User: A glutamine on the target sits among the heavy-chain loops of this antibody Fv. The target is small ribosomal subunit protein uS19c from Phaeodactylum tricornutum.

Target: MPRSLKKSPFVAYHLLKKINQMNKAGKKDTITTWSRSSTILPSMIGFTIAVYNGKQHVPIFISDQLVGHKLGEFVSTRNFRTHIKADRKTKR

Starting binder: VH: QVQLVQSGAEVKKPGASVKVSCKASGYTFLDYGIHWVRQAPGQGLEWMGRIAPRYGKTKYAPRLQDRVTMTRDTSTSTVYMELSSLRSEDTAVYYCARIQSSSPKAYWGQGTTVTVSS VL: DVVMTQSPLSLPVTLGQPASISCKSSQSLLYSNGNNYLHWFQQRPGQSPRRLIYKASNRDSGVPDRFSGSGSGTDFTLKISRVEAEDVGVYYCMQSFSAYNTFGQGTRLEIK

How do they meet?

Reply: All structures and outcomes here are computed predictions, not experimental measurements. Numbering runs sequentially along each chain.

That glutamine is target Gln65. It hydrogen-bonds to the backbones of heavy Leu30 and Asp31 and rests against heavy Ala52 and Arg50. Heavy Gln100, Ser101 and Ser102 hydrogen-bond to neighbouring target Asp64, while heavy Tyr55, Lys57 and Lys59 cover target Leu66, Gly68, His69, Glu73 and Phe74. The light chain's CDR-L1 loop meets target Asn20, Asn23 and Leu41 through Ser43. Each round is compared with the template, the best design so far.

User: Would light asparagine 33 to threonine hurt the binder's grip?

Reply: Yes, it is predicted to weaken binding. Threonine still touches target Asn23 and Ser43, but light Tyr31 loses target Ser43, and light Tyr37 loses its hydrogen bond to the target Pro42 backbone. Branching close to the backbone may disturb the loop.

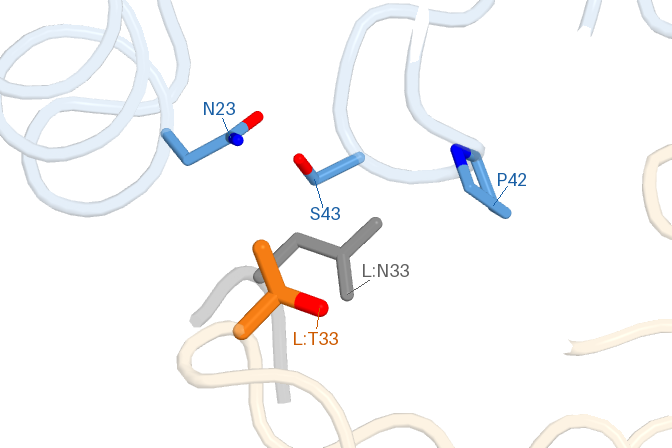
Light asparagine 33 to threonine, with the old side chain gray, the new one orange, and target Asn23, Pro42 and Ser43 blue. The close-ups each come from a single predicted structure, whose polar contacts are dashed; the text counts only contacts that most of the models share.

User: What verdict would you give heavy lysine 57 to asparagine?

Reply: Very unfavourable; predicted binding falls sharply. This CDR-H2 lysine lies against target His69 and Phe74 and forms a salt bridge with Glu73. Asparagine has neither its reach nor its charge, a plausible cause, though the variant cannot be placed reliably.

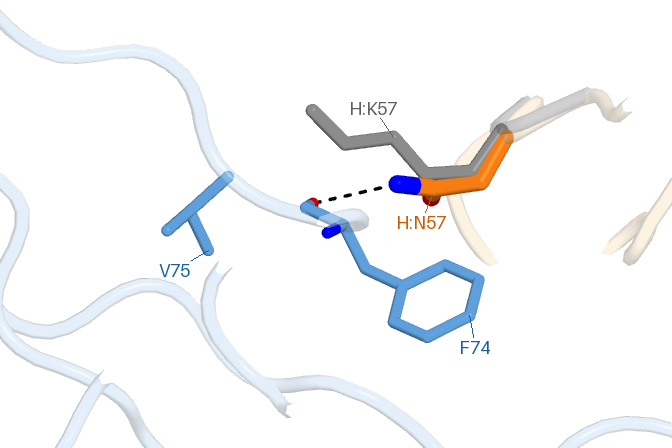
Heavy lysine 57 to asparagine, with target Phe74 and Val75 and the old binder overlaid on the new pose.

User: Is light asparagine 33 to serine neutral for binding?

Reply: Yes, about neutral in the prediction. The smaller serine keeps target Asn23 but lets go of Ser43, suggesting that contact is dispensable. Elsewhere, contacts appear with target Arg3 and Lys6, and heavy Arg50 stops packing against target Gln65. The template stays.

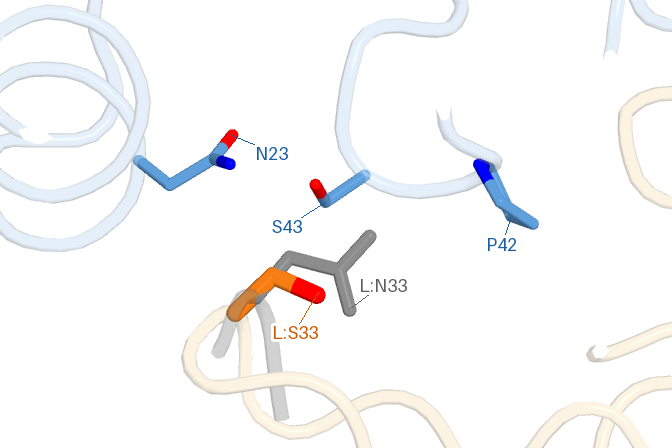
Light asparagine 33 to serine, with target Asn23, Pro42 and Ser43.

User: Would heavy tyrosine 55 to phenylalanine loosen the grip?

Reply: No, binding is expected to hold steady. Either ring lies against target Leu66 and Phe74, so this hydrophobic patch appears to have little use for the hydroxyl. The template keeps tyrosine.

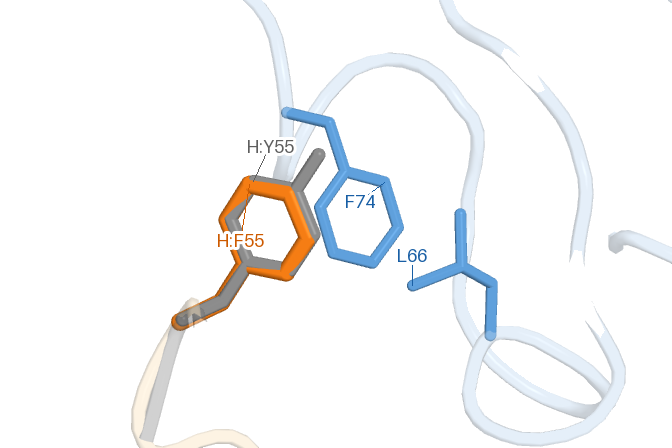
Heavy tyrosine 55 to phenylalanine, with target Leu66 and Phe74.

User: What is your verdict on heavy alanine 52 to arginine, heavy serine 102 to tyrosine and light asparagine 33 to glutamine together?

Reply: Unfavourable; modelled binding drops a long way. The original residues touch target Gln65, Asp64, and Asn23 with Ser43, respectively. Every replacement is larger, so crowding is possible, but there is no dependable pose and no edit can be singled out.

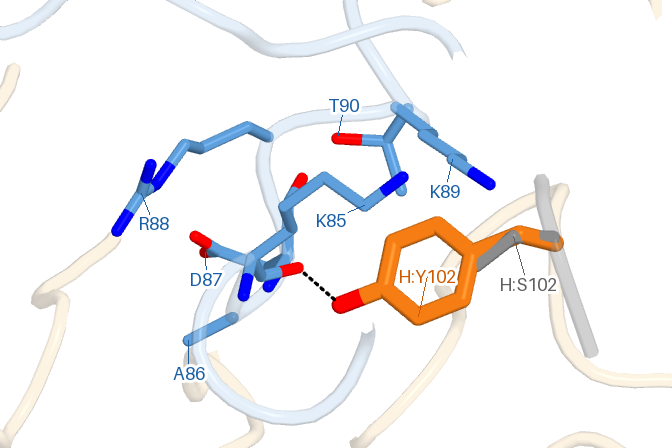
Heavy serine 102 to tyrosine, with target Lys85 through Thr90 and the old binder overlaid on the new pose.

User: Is it neutral to combine heavy tyrosine 32 to histidine, heavy glycine 33 to glutamine and light asparagine 33 to histidine?

Reply: No, it is predicted to be highly detrimental. In the template, both CDR-H1 residues only graze target Gln65, but they directly follow the residues whose backbones hold it. Replacing glycine might reshape that loop, or light His33 might fit poorly by target Asn23 and Ser43. The new arrangement is too uncertain to tell.

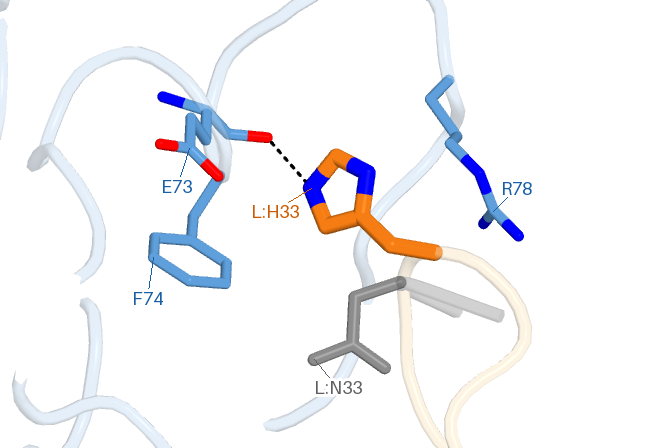
Light asparagine 33 to histidine, with target Glu73, Phe74 and Arg78 and the old binder overlaid on the new pose.

User: Would heavy arginine 50 to leucine hurt binding?

Reply: Yes, predicted binding is far weaker. Arginine donates hydrogen bonds to the backbone of target Gln65 and Val67. Leucine still touches Gln65 but cannot make those bonds, and heavy Leu30 loses its own bond to that glutamine. New contacts near the target's N-terminus do not compensate.

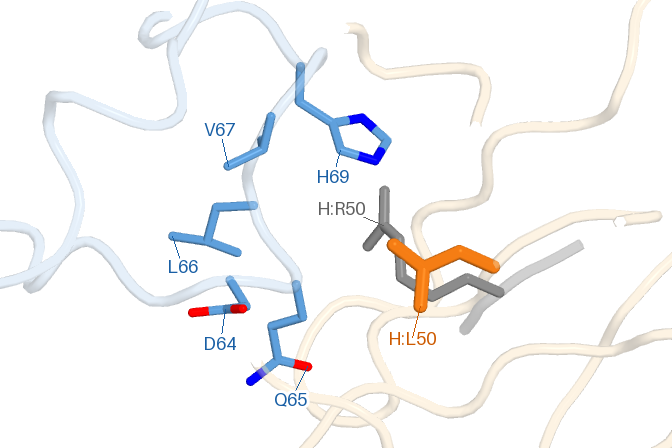
Heavy arginine 50 to leucine, with target Asp64 through Val67 and His69.

User: How would you judge heavy arginine 50 to glutamine?

Reply: Unfavourable; computed binding falls steeply, and no trustworthy pose emerges. Taken with leucine, this suggests that neither packing nor polarity is enough. Bonding to the target backbone probably takes arginine's length and guanidinium group.

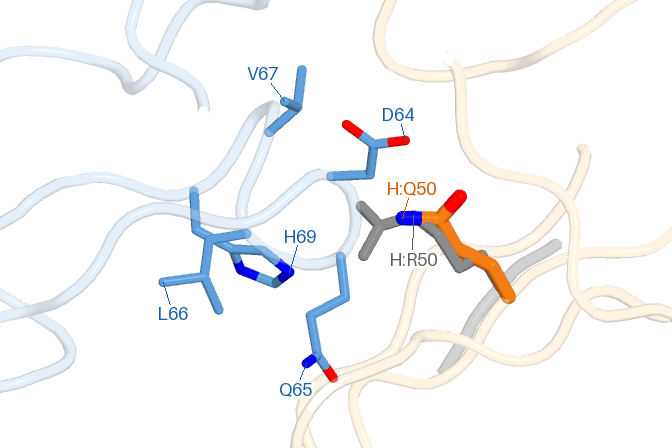
Heavy arginine 50 to glutamine, with target Asp64 through Val67 and His69.

User: Is heavy serine 101 to tyrosine a neutral edit?

Reply: No, it is detrimental in the prediction. This CDR-H3 serine bonds to target Asp64 through both backbone and side chain. Tyrosine keeps the backbone bond but trades the other for packing, and heavy Ser102 loses its bond too. A short hydroxyl seems better placed for the carboxylate.

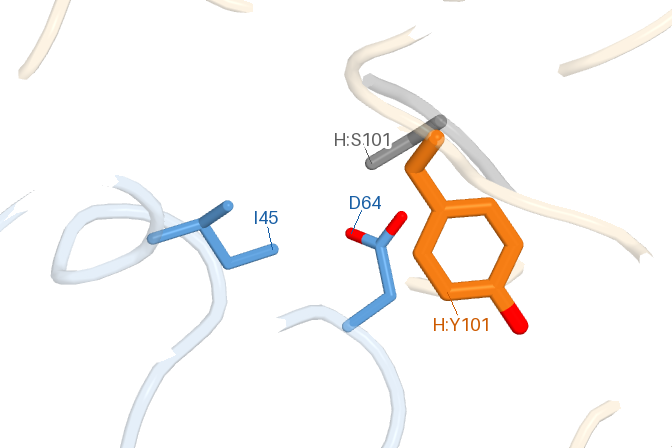
Heavy serine 101 to tyrosine, with target Ile45 and Asp64.

User: Would heavy serine 101 to histidine weaken the grip?

Reply: Yes, weaker binding is expected. The backbone bond to target Asp64 again survives, while the side-chain bonds from heavy positions 101 and 102 disappear. Different rings giving the same losses point to size as the problem.

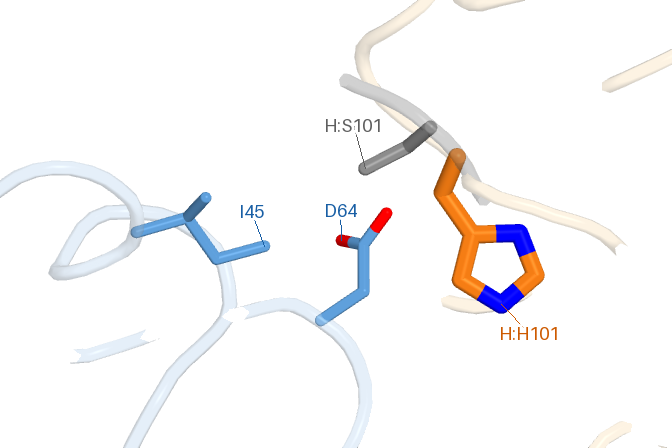
Heavy serine 101 to histidine, with target Ile45 and Asp64.

User: What verdict does heavy glutamine 100 to aspartate get?

Reply: Favourable; predicted binding goes up, and this becomes the template. Glutamine hydrogen-bonds to target Asp64, whereas aspartate rests against it with a like charge, which normally repels. The heavy Ser101 backbone and heavy Ser102 also lose their bonds to it. The contacts do not explain the gain.

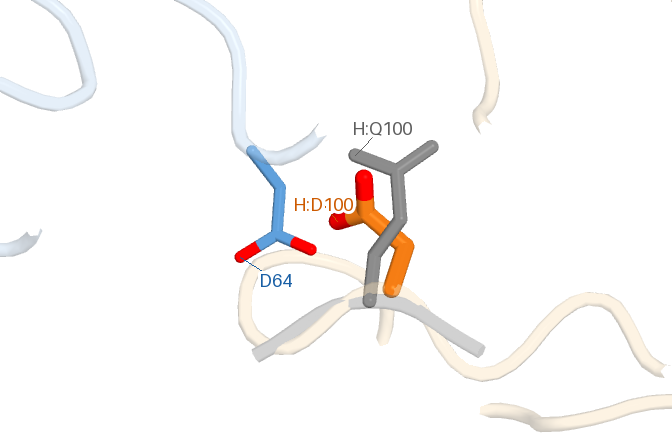
Heavy glutamine 100 to aspartate, with target Asp64.

User: Are heavy arginine 50 to isoleucine, heavy serine 101 to lysine and light serine 32 to leucine neutral together?

Reply: No, they are severely detrimental to modelled binding. They replace side chains that hydrogen-bond to the target: the arginine to His69 and the Gln65 and Val67 backbone, the heavy serine to Asp64, and the light serine to Asn20. The new pose is unresolved. Earlier rounds make losing arginine a likely contributor, though it is not isolated here.

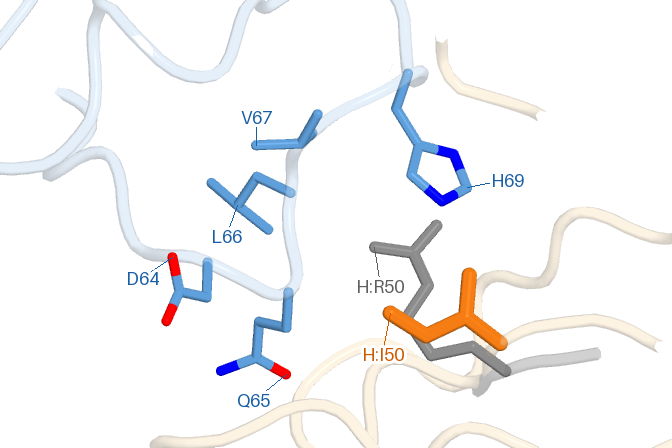
Heavy arginine 50 to isoleucine, with target Asp64 through Val67 and His69.

User: Would heavy alanine 52 to tyrosine, light tyrosine 37 to valine and light tyrosine 100 to methionine hurt the grip?

Reply: Yes, they are predicted to weaken it greatly. Tyrosine may crowd target Gln65 where alanine fits, and valine cannot reproduce light Tyr37's bond to the target Pro42 backbone. Light Tyr100 has no consistent target contact to lose. Without a reliable structure, the blame cannot be divided.

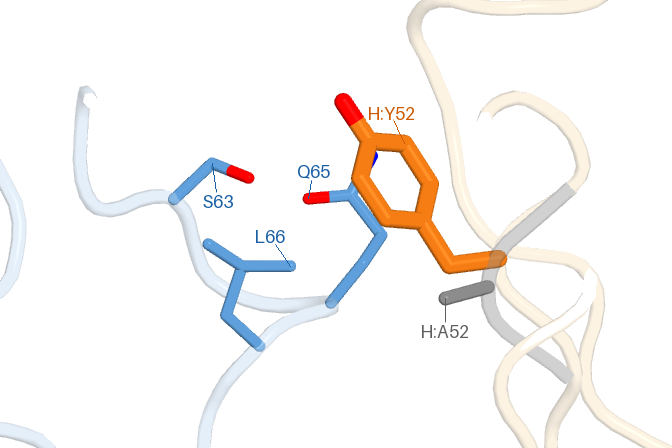
Heavy alanine 52 to tyrosine, with target Ser63, Gln65 and Leu66.

User: What is the verdict on heavy aspartate 100 to asparagine?

Reply: Unfavourable; computed binding goes down. Asparagine stays against target Asp64 and removes the like charge. Elsewhere, heavy Lys57 loses target Phe74, and CDR-H1 gains contacts with target Thr90 while bringing heavy Asp31 near target Asp87. Aspartate outperforms both amides, so its charge may matter, though the local contacts do not show why.

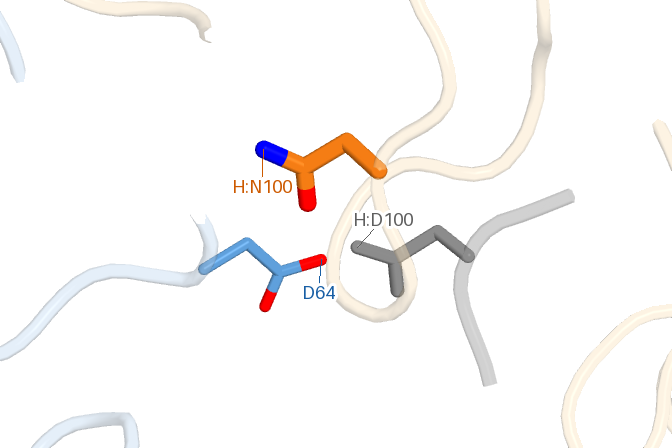
Heavy aspartate 100 to asparagine, with target Asp64.

User: Is light phenylalanine 97 to tyrosine neutral as far as binding goes?

Reply: No, it is predicted to be slightly beneficial, and it joins the template. Both rings in CDR-L3 merely brush target Pro42, and no new contact accounts for the hydroxyl's small advantage.

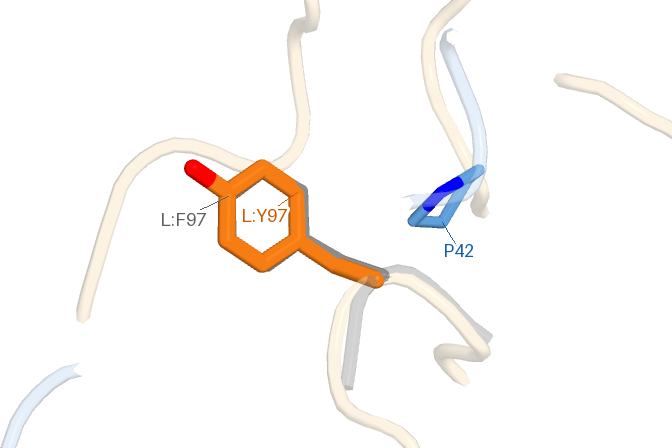
Light phenylalanine 97 to tyrosine, with target Pro42.

User: Would heavy alanine 52 to leucine, heavy aspartate 100 to asparagine and light tyrosine 31 to aspartate hurt binding?

Reply: Yes, expected binding is much weaker. Leucine reaches beyond target Gln65 to His69 and Phe74, but heavy Leu30 loses its bond to target Gln65 and heavy Tyr55 loses target Leu66. The asparagine, already unfavourable alone, scarcely reaches target Asp64, and light Asp31 gives up target Leu41. New backbone bonds elsewhere do not rescue the combination.

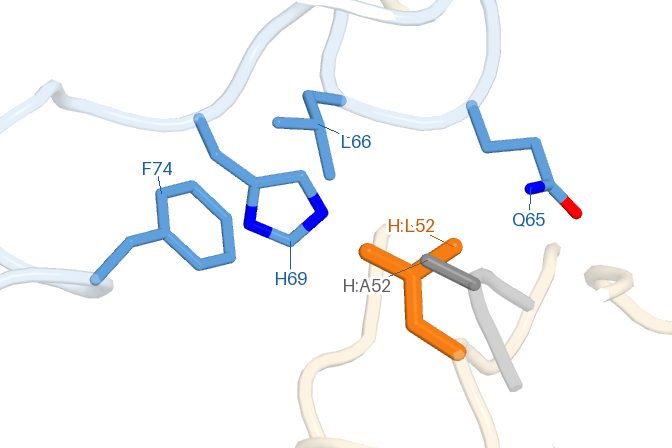
Heavy alanine 52 to leucine, with target Gln65, Leu66, His69 and Phe74.

User: How would you judge heavy arginine 54 to lysine, heavy threonine 58 to alanine and light tyrosine 31 to glutamine?

Reply: Favourable; predicted binding rises, and all three enter the template. Light Gln31 gives up target Leu41 but keeps Pro42 and Ser43, adding a hydrogen bond to the serine. Heavy positions 54 and 58 only skim target Gln65 and His69, before and after. Light Ala99 gains target Gly68, while heavy Arg50 and Lys57 lose contacts with target His69. The new bond may help, but no edit is isolated.

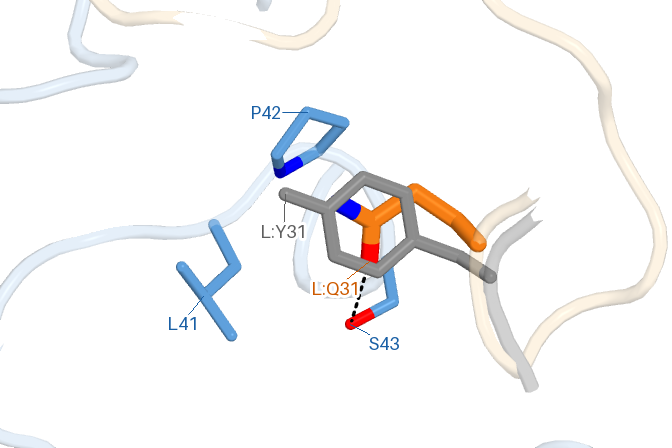
Light tyrosine 31 to glutamine, with target Leu41, Pro42 and Ser43.

User: Which design is best overall?

Reply: This one: VH: QVQLVQSGAEVKKPGASVKVSCKASGYTFLDYGIHWVRQAPGQGLEWMGRIAPKYGKAKYAPRLQDRVTMTRDTSTSTVYMELSSLRSEDTAVYYCARIDSSSPKAYWGQGTTVTVSS VL: DVVMTQSPLSLPVTLGQPASISCKSSQSLLQSNGNNYLHWFQQRPGQSPRRLIYKASNRDSGVPDRFSGSGSGTDFTLKISRVEAEDVGVYYCMQSYSAYNTFGQGTRLEIK

Its heavy chain carries glutamine 100 to aspartate, arginine 54 to lysine and threonine 58 to alanine. Its light chain carries phenylalanine 97 to tyrosine and tyrosine 31 to glutamine. It is predicted to bind far better than the start, with a confidently modelled interface.

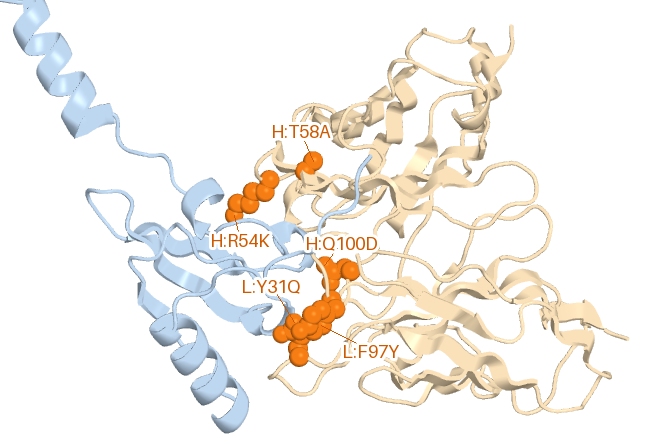
The final complex, with the target pale blue, the binder pale orange and side chains that differ from the start as orange spheres.

User: What does this target want from a binder?

Reply: The predictions favour hydrogen bonds around target Asp64 through Gly68. Heavy Arg50 and Lys59 reach the target backbone at Val67 and Gly68, the heavy Leu30 and Asp31 backbones hold target Gln65, and a small heavy Ser101 meets target Asp64. Aspartate is preferred at heavy 100, for unexplained reasons. Beside target Phe74, they favour lysine at heavy 57 and accept tyrosine or phenylalanine at heavy 55.

On the light chain, the favoured design uses Gln31, Ser32 and Tyr37 to hydrogen-bond to target Ser43, Asn20 and Pro42. Light 33 suits asparagine or serine over threonine, and light 97 leans slightly toward tyrosine.

The predictions argue against replacing heavy Arg50, shortening heavy Lys57 to asparagine or putting a ring at heavy 101. Bulk at heavy 52 also looks risky, though that evidence comes only from combined edits.